# Tuning a helical minibinder against Rhabdoid tumor deletion region protein 1

The starting design is a 63-residue minibinder that lays two helices against a largely helical patch of Rhabdoid tumor deletion region protein 1 from Eptatretus burgeri.

Target sequence: MGSSTVDKCEAIMAFPRLSQQMPPTVEQDKAPLAYGQRAIPKLNEDLLSTDVKLRQQTLRSLCDMLHDHQLVTQVIKEGCVENLKYLLLDSDAVVREKTTEAFAILALSYIGSMACLKGDVIIPLSHIFEDDFTACRQNAHVVIERLSKTPQGTW

Starting binder: SRLLKIVDRFLPRIKKQFKQAQEEAKKSGDDDDASKDYIEMLALIIKQLEELQKQLKEEEESQ

Computed backbone of the complex, before any changes:
């Protein structure tokens, strides 16, 4: 009887049972995938926010999503290309850089390239060739080269 | 300019592809959506590259 109180479940149960509970922090990287398609309407809204920091962060998230070709179609259907085209005129250089990066990623696929061409983005992008910031100019060159090479999706 | 070199390199090739695609669609009489999309894509890029070429040449003259 006395030894059972010394072997109390507290010491043994505390360690093993804690490891079986869902740790809340380890799975954070899965949240971007879980929010993929459902995040797109909100991201498109936030592209036009008056808060420059929100526009910057939204563009970063959008660029990450555009690397997943399964999400590209939904980004196009939401009308994000027209908002991105408007952001080429943004006063903030980080916004312009990330916007041109988004177009460069879009131009990696046939469906993204077609959306860019239907959006008439080549002329607005060409004006970025005079941008003060090197990263903006480099991204604009990449977009126009990719759009020029992809009429069939093959070269 | 570097951009003008890109346009001058690709525009003739895309125009040739456009002419060939139109002739192939005309010969076959095949009017499927894939052939229409391809011809439309070529037309869109030709239009935009020709306008860009015009603007770049005007900019070089006006400096």
């Amino acid at each position: 009887m006395g030894s059972s109180t010394v072997d109390k479940c507290e010491a043994i149960m505390a360690f093993p049972r804690l490891s079986q509970q869902m740790p809340p922090t380890v799975e954070q990287d899965k949240a971007p995938l879980a929010y993929g398609q459902r995040a797109i309407p909100k991201l498109n809204e936030d592209l036009l926010s008056t808060d420059v920091k929100l526009r910057q962060q939204t563009l970063r998230s959008l660029c990450d999503m555009l690397h997943d070709h399964q999400l590209v179609t939904q980004v196009i259907k939401e009308g994000c290309v027209e908002n991105l085209k408007y952001l080429l005129l943004d006063s903030d250089a980080v916004v312009r850089e990330k916007t041109t990066e988004a177009f460069a990623i879009l131009a990696l696929s046939y469906i993204g390239s077609m959306a860019c061409l239907k959006g008439d983005v080549i002329i607005p992008l060409s004006h970025i060739f005079e941008d003060d910031f090197t990263a903006c100019r480099q991204n604009a060159h990449v977009v126009i080269e990719r759009l020029s090479k992809t009429p069939q999706g093959t070269w | 300019s570097r951009l003008l070199k890109i346009v001058d390199r690709f525009l003739p090739r895309i125009k040739k592809q456009f002419k060939q695609a139109q002739e192939e669609a005309k010969k076959s009489g095949d009017d499927d959506d894939a052939s229409k999309d391809y011809i439309e894509m070529l037309a869109l890029i030709i239009k935009q590259l020709e306008e860009l070429q015009k603007q770049l040449k005007e900019e070089e003259e006006s400096q």

The binder's second helix makes most of the contacts. Its Met41, Leu44 and Ile45 cover a hydrophobic stretch around target Met114, Leu117 and Leu147, while its Gln48 hydrogen-bonds to the target backbone. From the first helix, Leu3 rests on target Phe129 and Phe10 on target Ser148.

Every structure and outcome here is computed, and no affinity has been measured. Each design changes binder residues in the current lead, initially the starting design, and is compared with it.

## 1. Arg13Ile/Gln48Asn

What happens when Arg13, which grazes target Trp155, becomes isoleucine and Gln48, bonded to the backbone of target Leu117 and Ile122, is shortened? The design ranks far lower. No reliable binding arrangement emerges, so contacts cannot show which change is responsible.

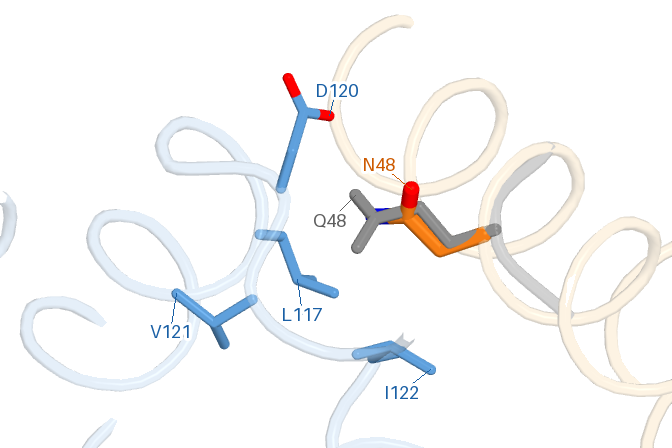
Gln48Asn, laid onto the earlier pose near target Leu117, Asp120, Val121 and Ile122, with the old side chain gray, the new one orange and the target blue. Each close-up shows one of several predicted models, with close polar atoms joined by dashes; the text counts only contacts that most of the models share.

## 2. Ile45Leu

Ile45 sits against target Leu117, Leu147 and Ser148, so does moving its branch point matter? Computed binding goes up, and this becomes the current lead. Leucine keeps those partners and adds target Pro151, suggesting a better fit to this mostly nonpolar surface.

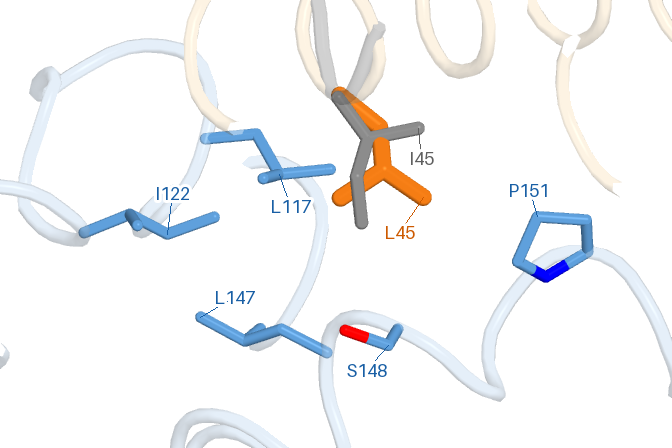
Ile45Leu among target Leu117, Leu147, Ser148 and Pro151, with the old binder laid onto the new pose.

## 3. Arg9Ser

Arg9, on the first helix, only brushes target Glu145; what does a small serine do there? The change is predicted to be neutral and is not kept. Serine has no lasting partner, and the arginine was probably contributing little.

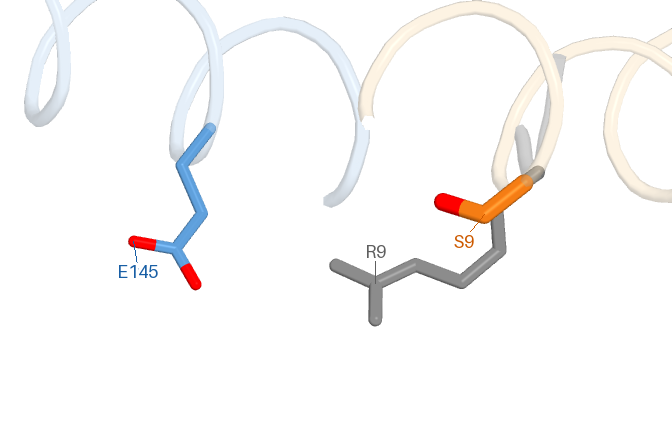
Arg9Ser beside target Glu145.

## 4. Arg13Leu

In the current lead, Arg13 hydrogen-bonds to target Gln152. How does leucine compare? The predicted effect is strongly negative. Leucine finds no stable contact, and binder Gln48 loses its bond to the target Val121 backbone. Position 13 may need a polar side chain, which could also account for design 1.

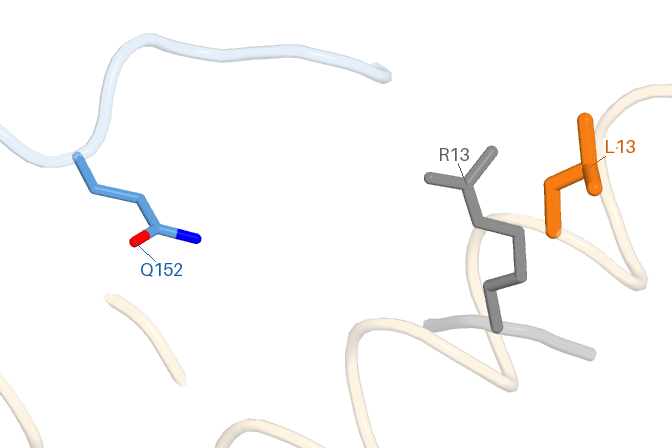
Arg13Leu near target Gln152.

## 5. Met41Val

What if valine replaces Met41, which spans target Tyr110, Met114, Thr150 and Pro151? Computed binding goes down sharply. Valine holds Tyr110 and Met114 and picks up target Leu117, but loses Thr150 and Pro151. It is probably too short to fill this space.

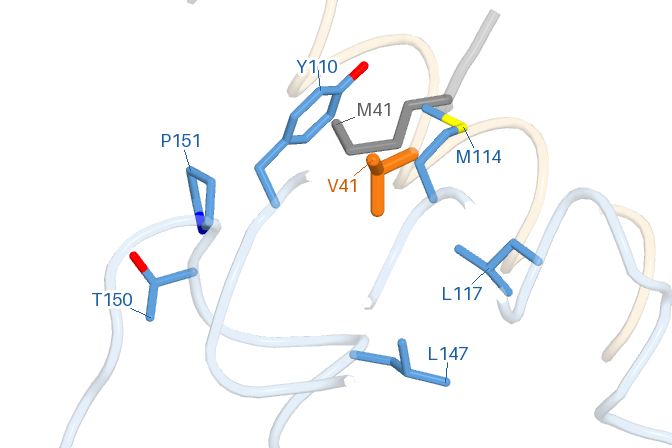
Met41Val among target Tyr110, Met114, Leu117, Thr150 and Pro151.

## 6. Asp32Glu

Asp32 lies in the binder's loop with no regular target partner; does lengthening it register? The ranking holds level and the current lead stays. Glutamate preserves the charge and likewise makes no steady contact.

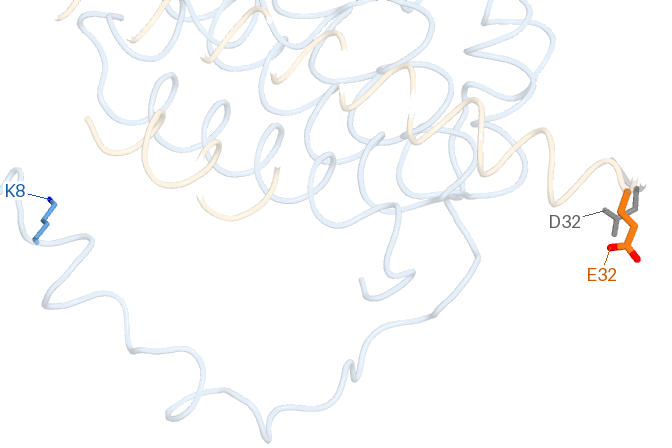
Asp32Glu, shown with target Lys8.

## 7. Ile14Thr/Leu42Gln

Ile14 and Leu42, one on each helix, both lean on target Pro151. What follows when both turn polar? The pair is predicted to be beneficial and is carried forward. Neither new residue holds a steady contact, but binder Asp37 now meets target Tyr110, and binder Met41 trades target Thr150 for Leu117. The helices may settle more favorably, though neither change can be credited alone.

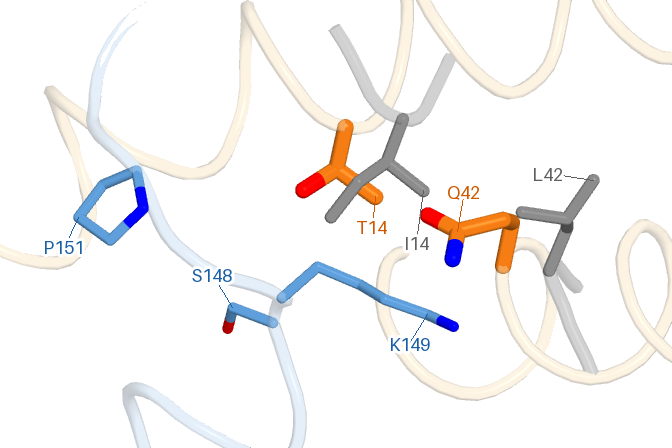
Ile14Thr/Leu42Gln near target Ser148, Lys149 and Pro151.

## 8. Tyr38Phe

Tyr38 hydrogen-bonds through its backbone to target Tyr110, so what does removing its hydroxyl do? The predicted effect is negligible, and tyrosine stays. Phenylalanine rests on target Pro151 instead, and the hydroxyl appears dispensable.

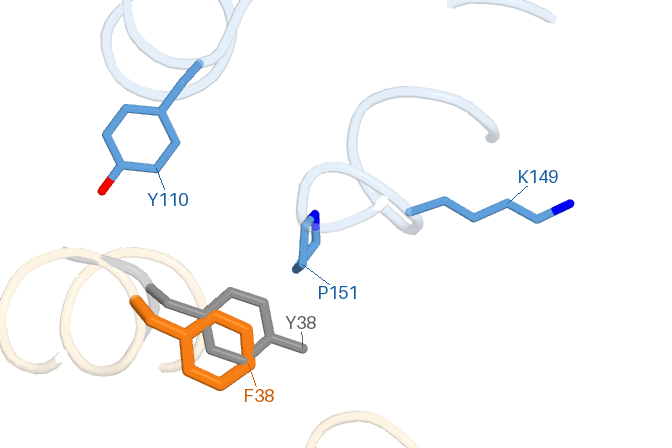
Tyr38Phe near target Tyr110 and Pro151.

## 9. Gln42Glu

Gln42 has no consistent target contact; how does its acidic counterpart fare? This design ranks lower. Glutamate touches target Pro151, while binder Asp37 leaves target Tyr110 and binder Glu59 approaches the like-charged target Glu130. That repulsion, or the cost of placing a charge against proline, may explain the drop.

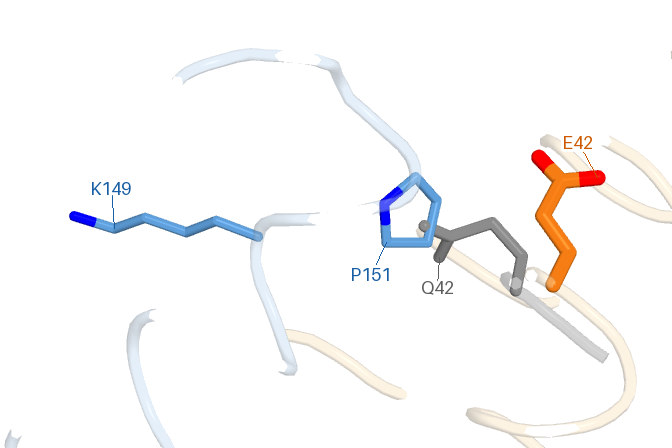
Gln42Glu beside target Lys149 and Pro151.

## 10. Gln48Lys

Gln48 bonds to the backbone of target Leu117, Val121 and Ile122 and lies against target Asp120. What does lysine do in its place? It is predicted to be strongly deleterious. Lysine forms a salt bridge with Asp120, but the backbone bonds vanish and the binder shifts. An amide both donates and accepts hydrogen bonds, whereas lysine only donates, so the charge pair seems a poor exchange.

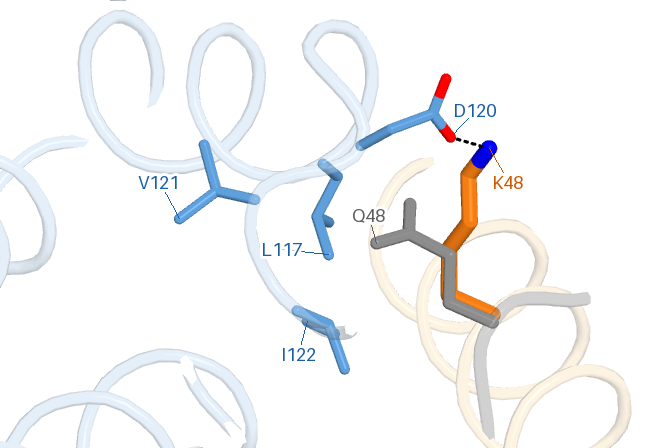
Gln48Lys among target Leu117, Asp120, Val121 and Ile122.

## 11. Glu51Met/Gln55Arg

Glu51 and Gln55 both contact target Ile123; how do methionine and arginine compare? Computed binding is about the same, so neither is kept. Methionine stays on Ile123, and arginine hydrogen-bonds to target Ser126 and His127. Such bonds near the interface's edge may merely replace bonds to water.

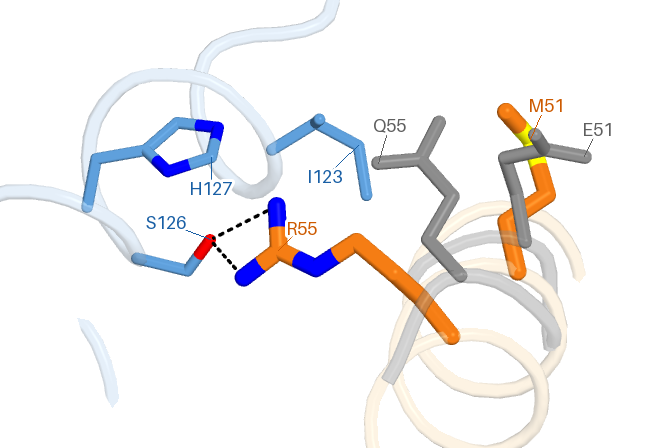
Glu51Met/Gln55Arg near target Ile123, Ser126 and His127.

## 12. Leu52Ala

What comes of trimming Leu52, which covers target Ile123 and Ser126? The change is predicted to be neutral, and the current lead stands. Alanine scarcely reaches either residue, while binder Arg2 gains contacts with target Phe129 and Glu130. Either those compensate or the leucine matters little.

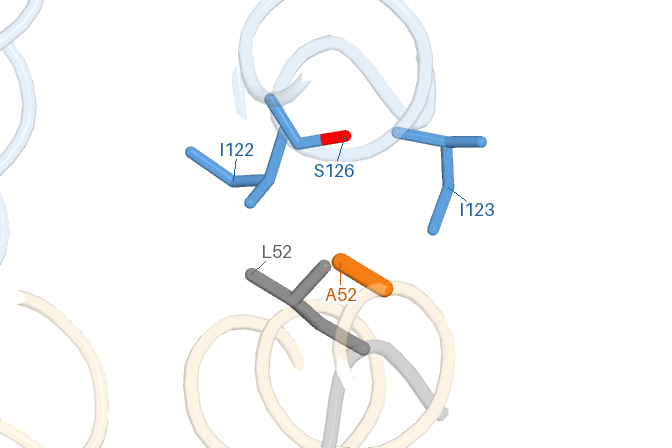
Leu52Ala beside target Ile123 and Ser126.

## 13. Met41Phe/Gln48Glu

Met41 now touches target Tyr110, Met114 and Leu117, and Gln48 still grips the target backbone. What do an aromatic ring and an acid do together? The ranking barely moves, and the pair is not adopted. Phenylalanine spreads out to target Thr150, Pro151 and Trp155. Glutamate keeps the bond to the target Ile122 backbone but sits near the like-charged target Asp120. Broader packing may offset a poorer polar fit, although the effects cannot be separated.

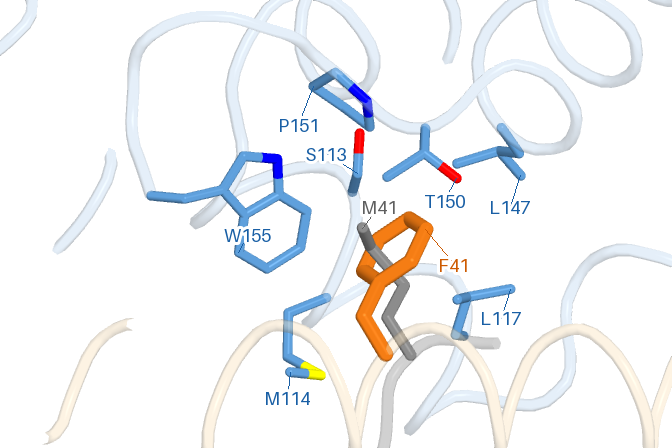
Met41Phe among target Met114, Leu117, Thr150, Pro151 and Trp155.

## 14. Asp37Gln/Glu51Asp

Asp37 rests on target Tyr110 and Glu51 on target Ile123; what if the first grows and the second shrinks? The predicted effect is negative. Glutamine keeps Tyr110, but aspartate loses Ile123, as does binder Gln55. Lost coverage of that hydrophobic residue is a plausible cause, though either change could be responsible.

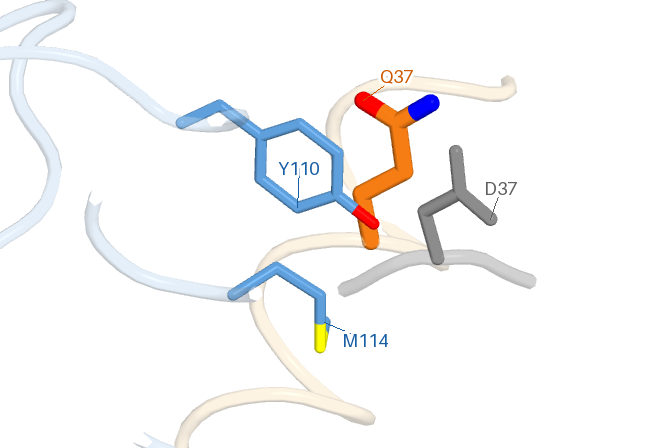
Asp37Gln near target Tyr110 and Met114.

## 15. Arg13Glu/Gln17Asn

Arg13 now just skims target Gln152, and Gln17 has no stable partner. Does reversing the charge of one and shortening the other matter? Computed binding is essentially unchanged, so both original residues remain. Neither replacement engages the target steadily. Alongside design 4, this suggests that polarity matters more than positive charge at position 13, though the surrounding sequence differs.

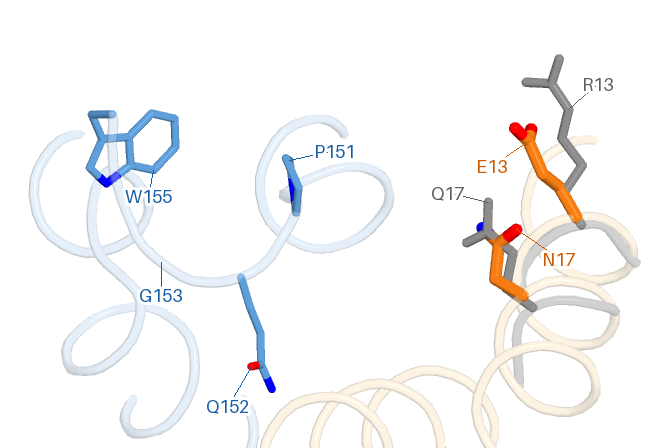
Arg13Glu/Gln17Asn near target Pro151, Gln152 and Trp155.

## 16. Asp37Val

How does a small hydrophobic residue do in place of Asp37, which lies against target Tyr110? The design ranks higher and becomes the current lead. Valine only grazes target Met114, but binder Arg9 and Arg13 form salt bridges with target Glu145, and Arg13 also bonds to target Ser148. The gain may come from removing a charge beside a nonpolar patch and letting the first helix reseat.

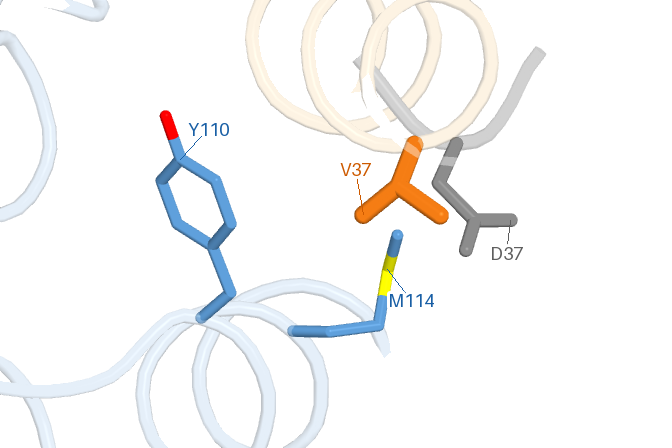
Asp37Val near target Tyr110 and Met114.

## 17. Phe10Tyr/Glu51Arg

Phe10 lies over target Ile144, Glu145 and Ser148, while Glu51 touches target Ile123. What do an added hydroxyl and a reversed charge bring? The predicted effect is positive, and both are kept. Tyrosine retains the packing and hydrogen-bonds to Glu145, although binder Arg9 loses its bridge there. Arginine stays on Ile123 and pairs with target Asp120. Both plausibly suit their acidic neighbors, but their shares are unknown.

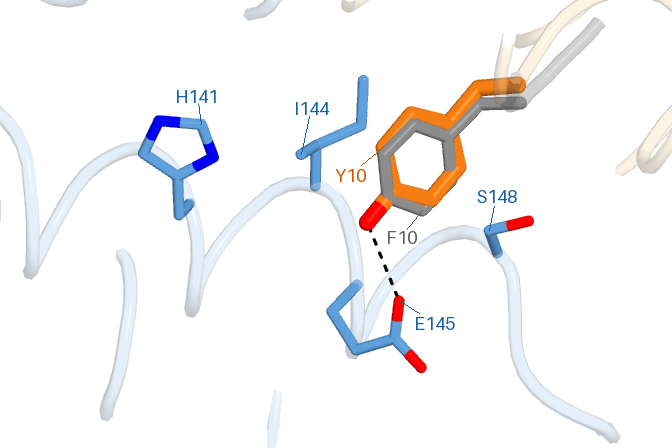
Phe10Tyr among target His141, Ile144, Glu145 and Ser148.

## 18. Arg2Leu

Arg2 bonds through its backbone to target Glu130 but sits close to the like-charged target Arg137. What does leucine change? It is predicted to be neutral and is not kept. Leucine settles on target Phe129, and the new packing and relieved repulsion may simply balance the lost bond.

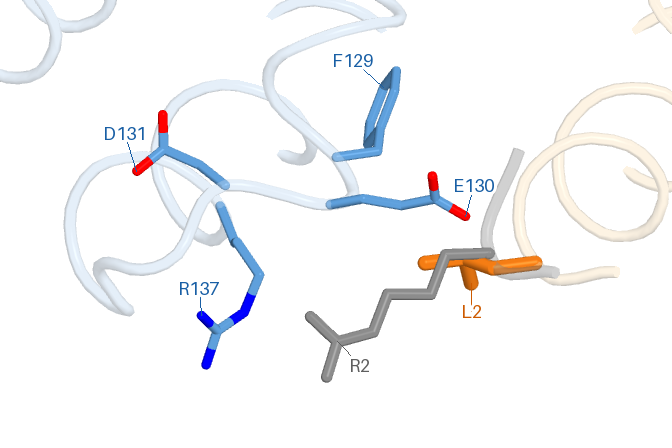
Arg2Leu near target Phe129, Glu130 and Arg137.

## What the predictions favor

Design 17 is the best overall, ranking far above the start with a confidently modelled interface. It carries Phe10Tyr/Ile14Thr/Asp37Val/Leu42Gln/Ile45Leu/Glu51Arg.

Final binder: SRLLKIVDRYLPRTKKQFKQAQEEAKKSGDDDDASKVYIEMQALLIKQLERLQKQLKEEEESQ

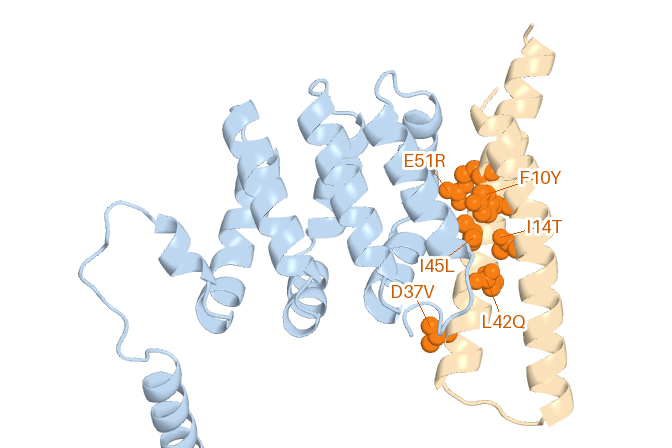
The final complex, with the target pale blue, the binder pale orange and side chains that differ from the start as orange spheres.

The predictions favor a hydrophobic center on the binder's second helix: a long side chain such as methionine at 41 and leucine at 45, covering target Met114 and Leu117 together with Leu44. Beside it, they favor glutamine at 48, bonded to the target backbone. Valine is preferred to aspartate at 37, and glutamine to glutamate at 42.

Around that center, the favored binder answers the target's acidic residues, with Tyr10 and Arg13 meeting target Glu145, and Arg51 reaching target Asp120 while covering target Ile123. Binder Thr14 ends up bonded to target Ser148. The changes at 10, 14 and 51 are supported only as members of pairs.

Binder positions 2, 9, 32, 38 and 52 tolerate the substitutions tried. The predictions argue against a hydrophobic residue at 13, a short one at 41, and trading the backbone hydrogen bonds at 48 for a lysine salt bridge.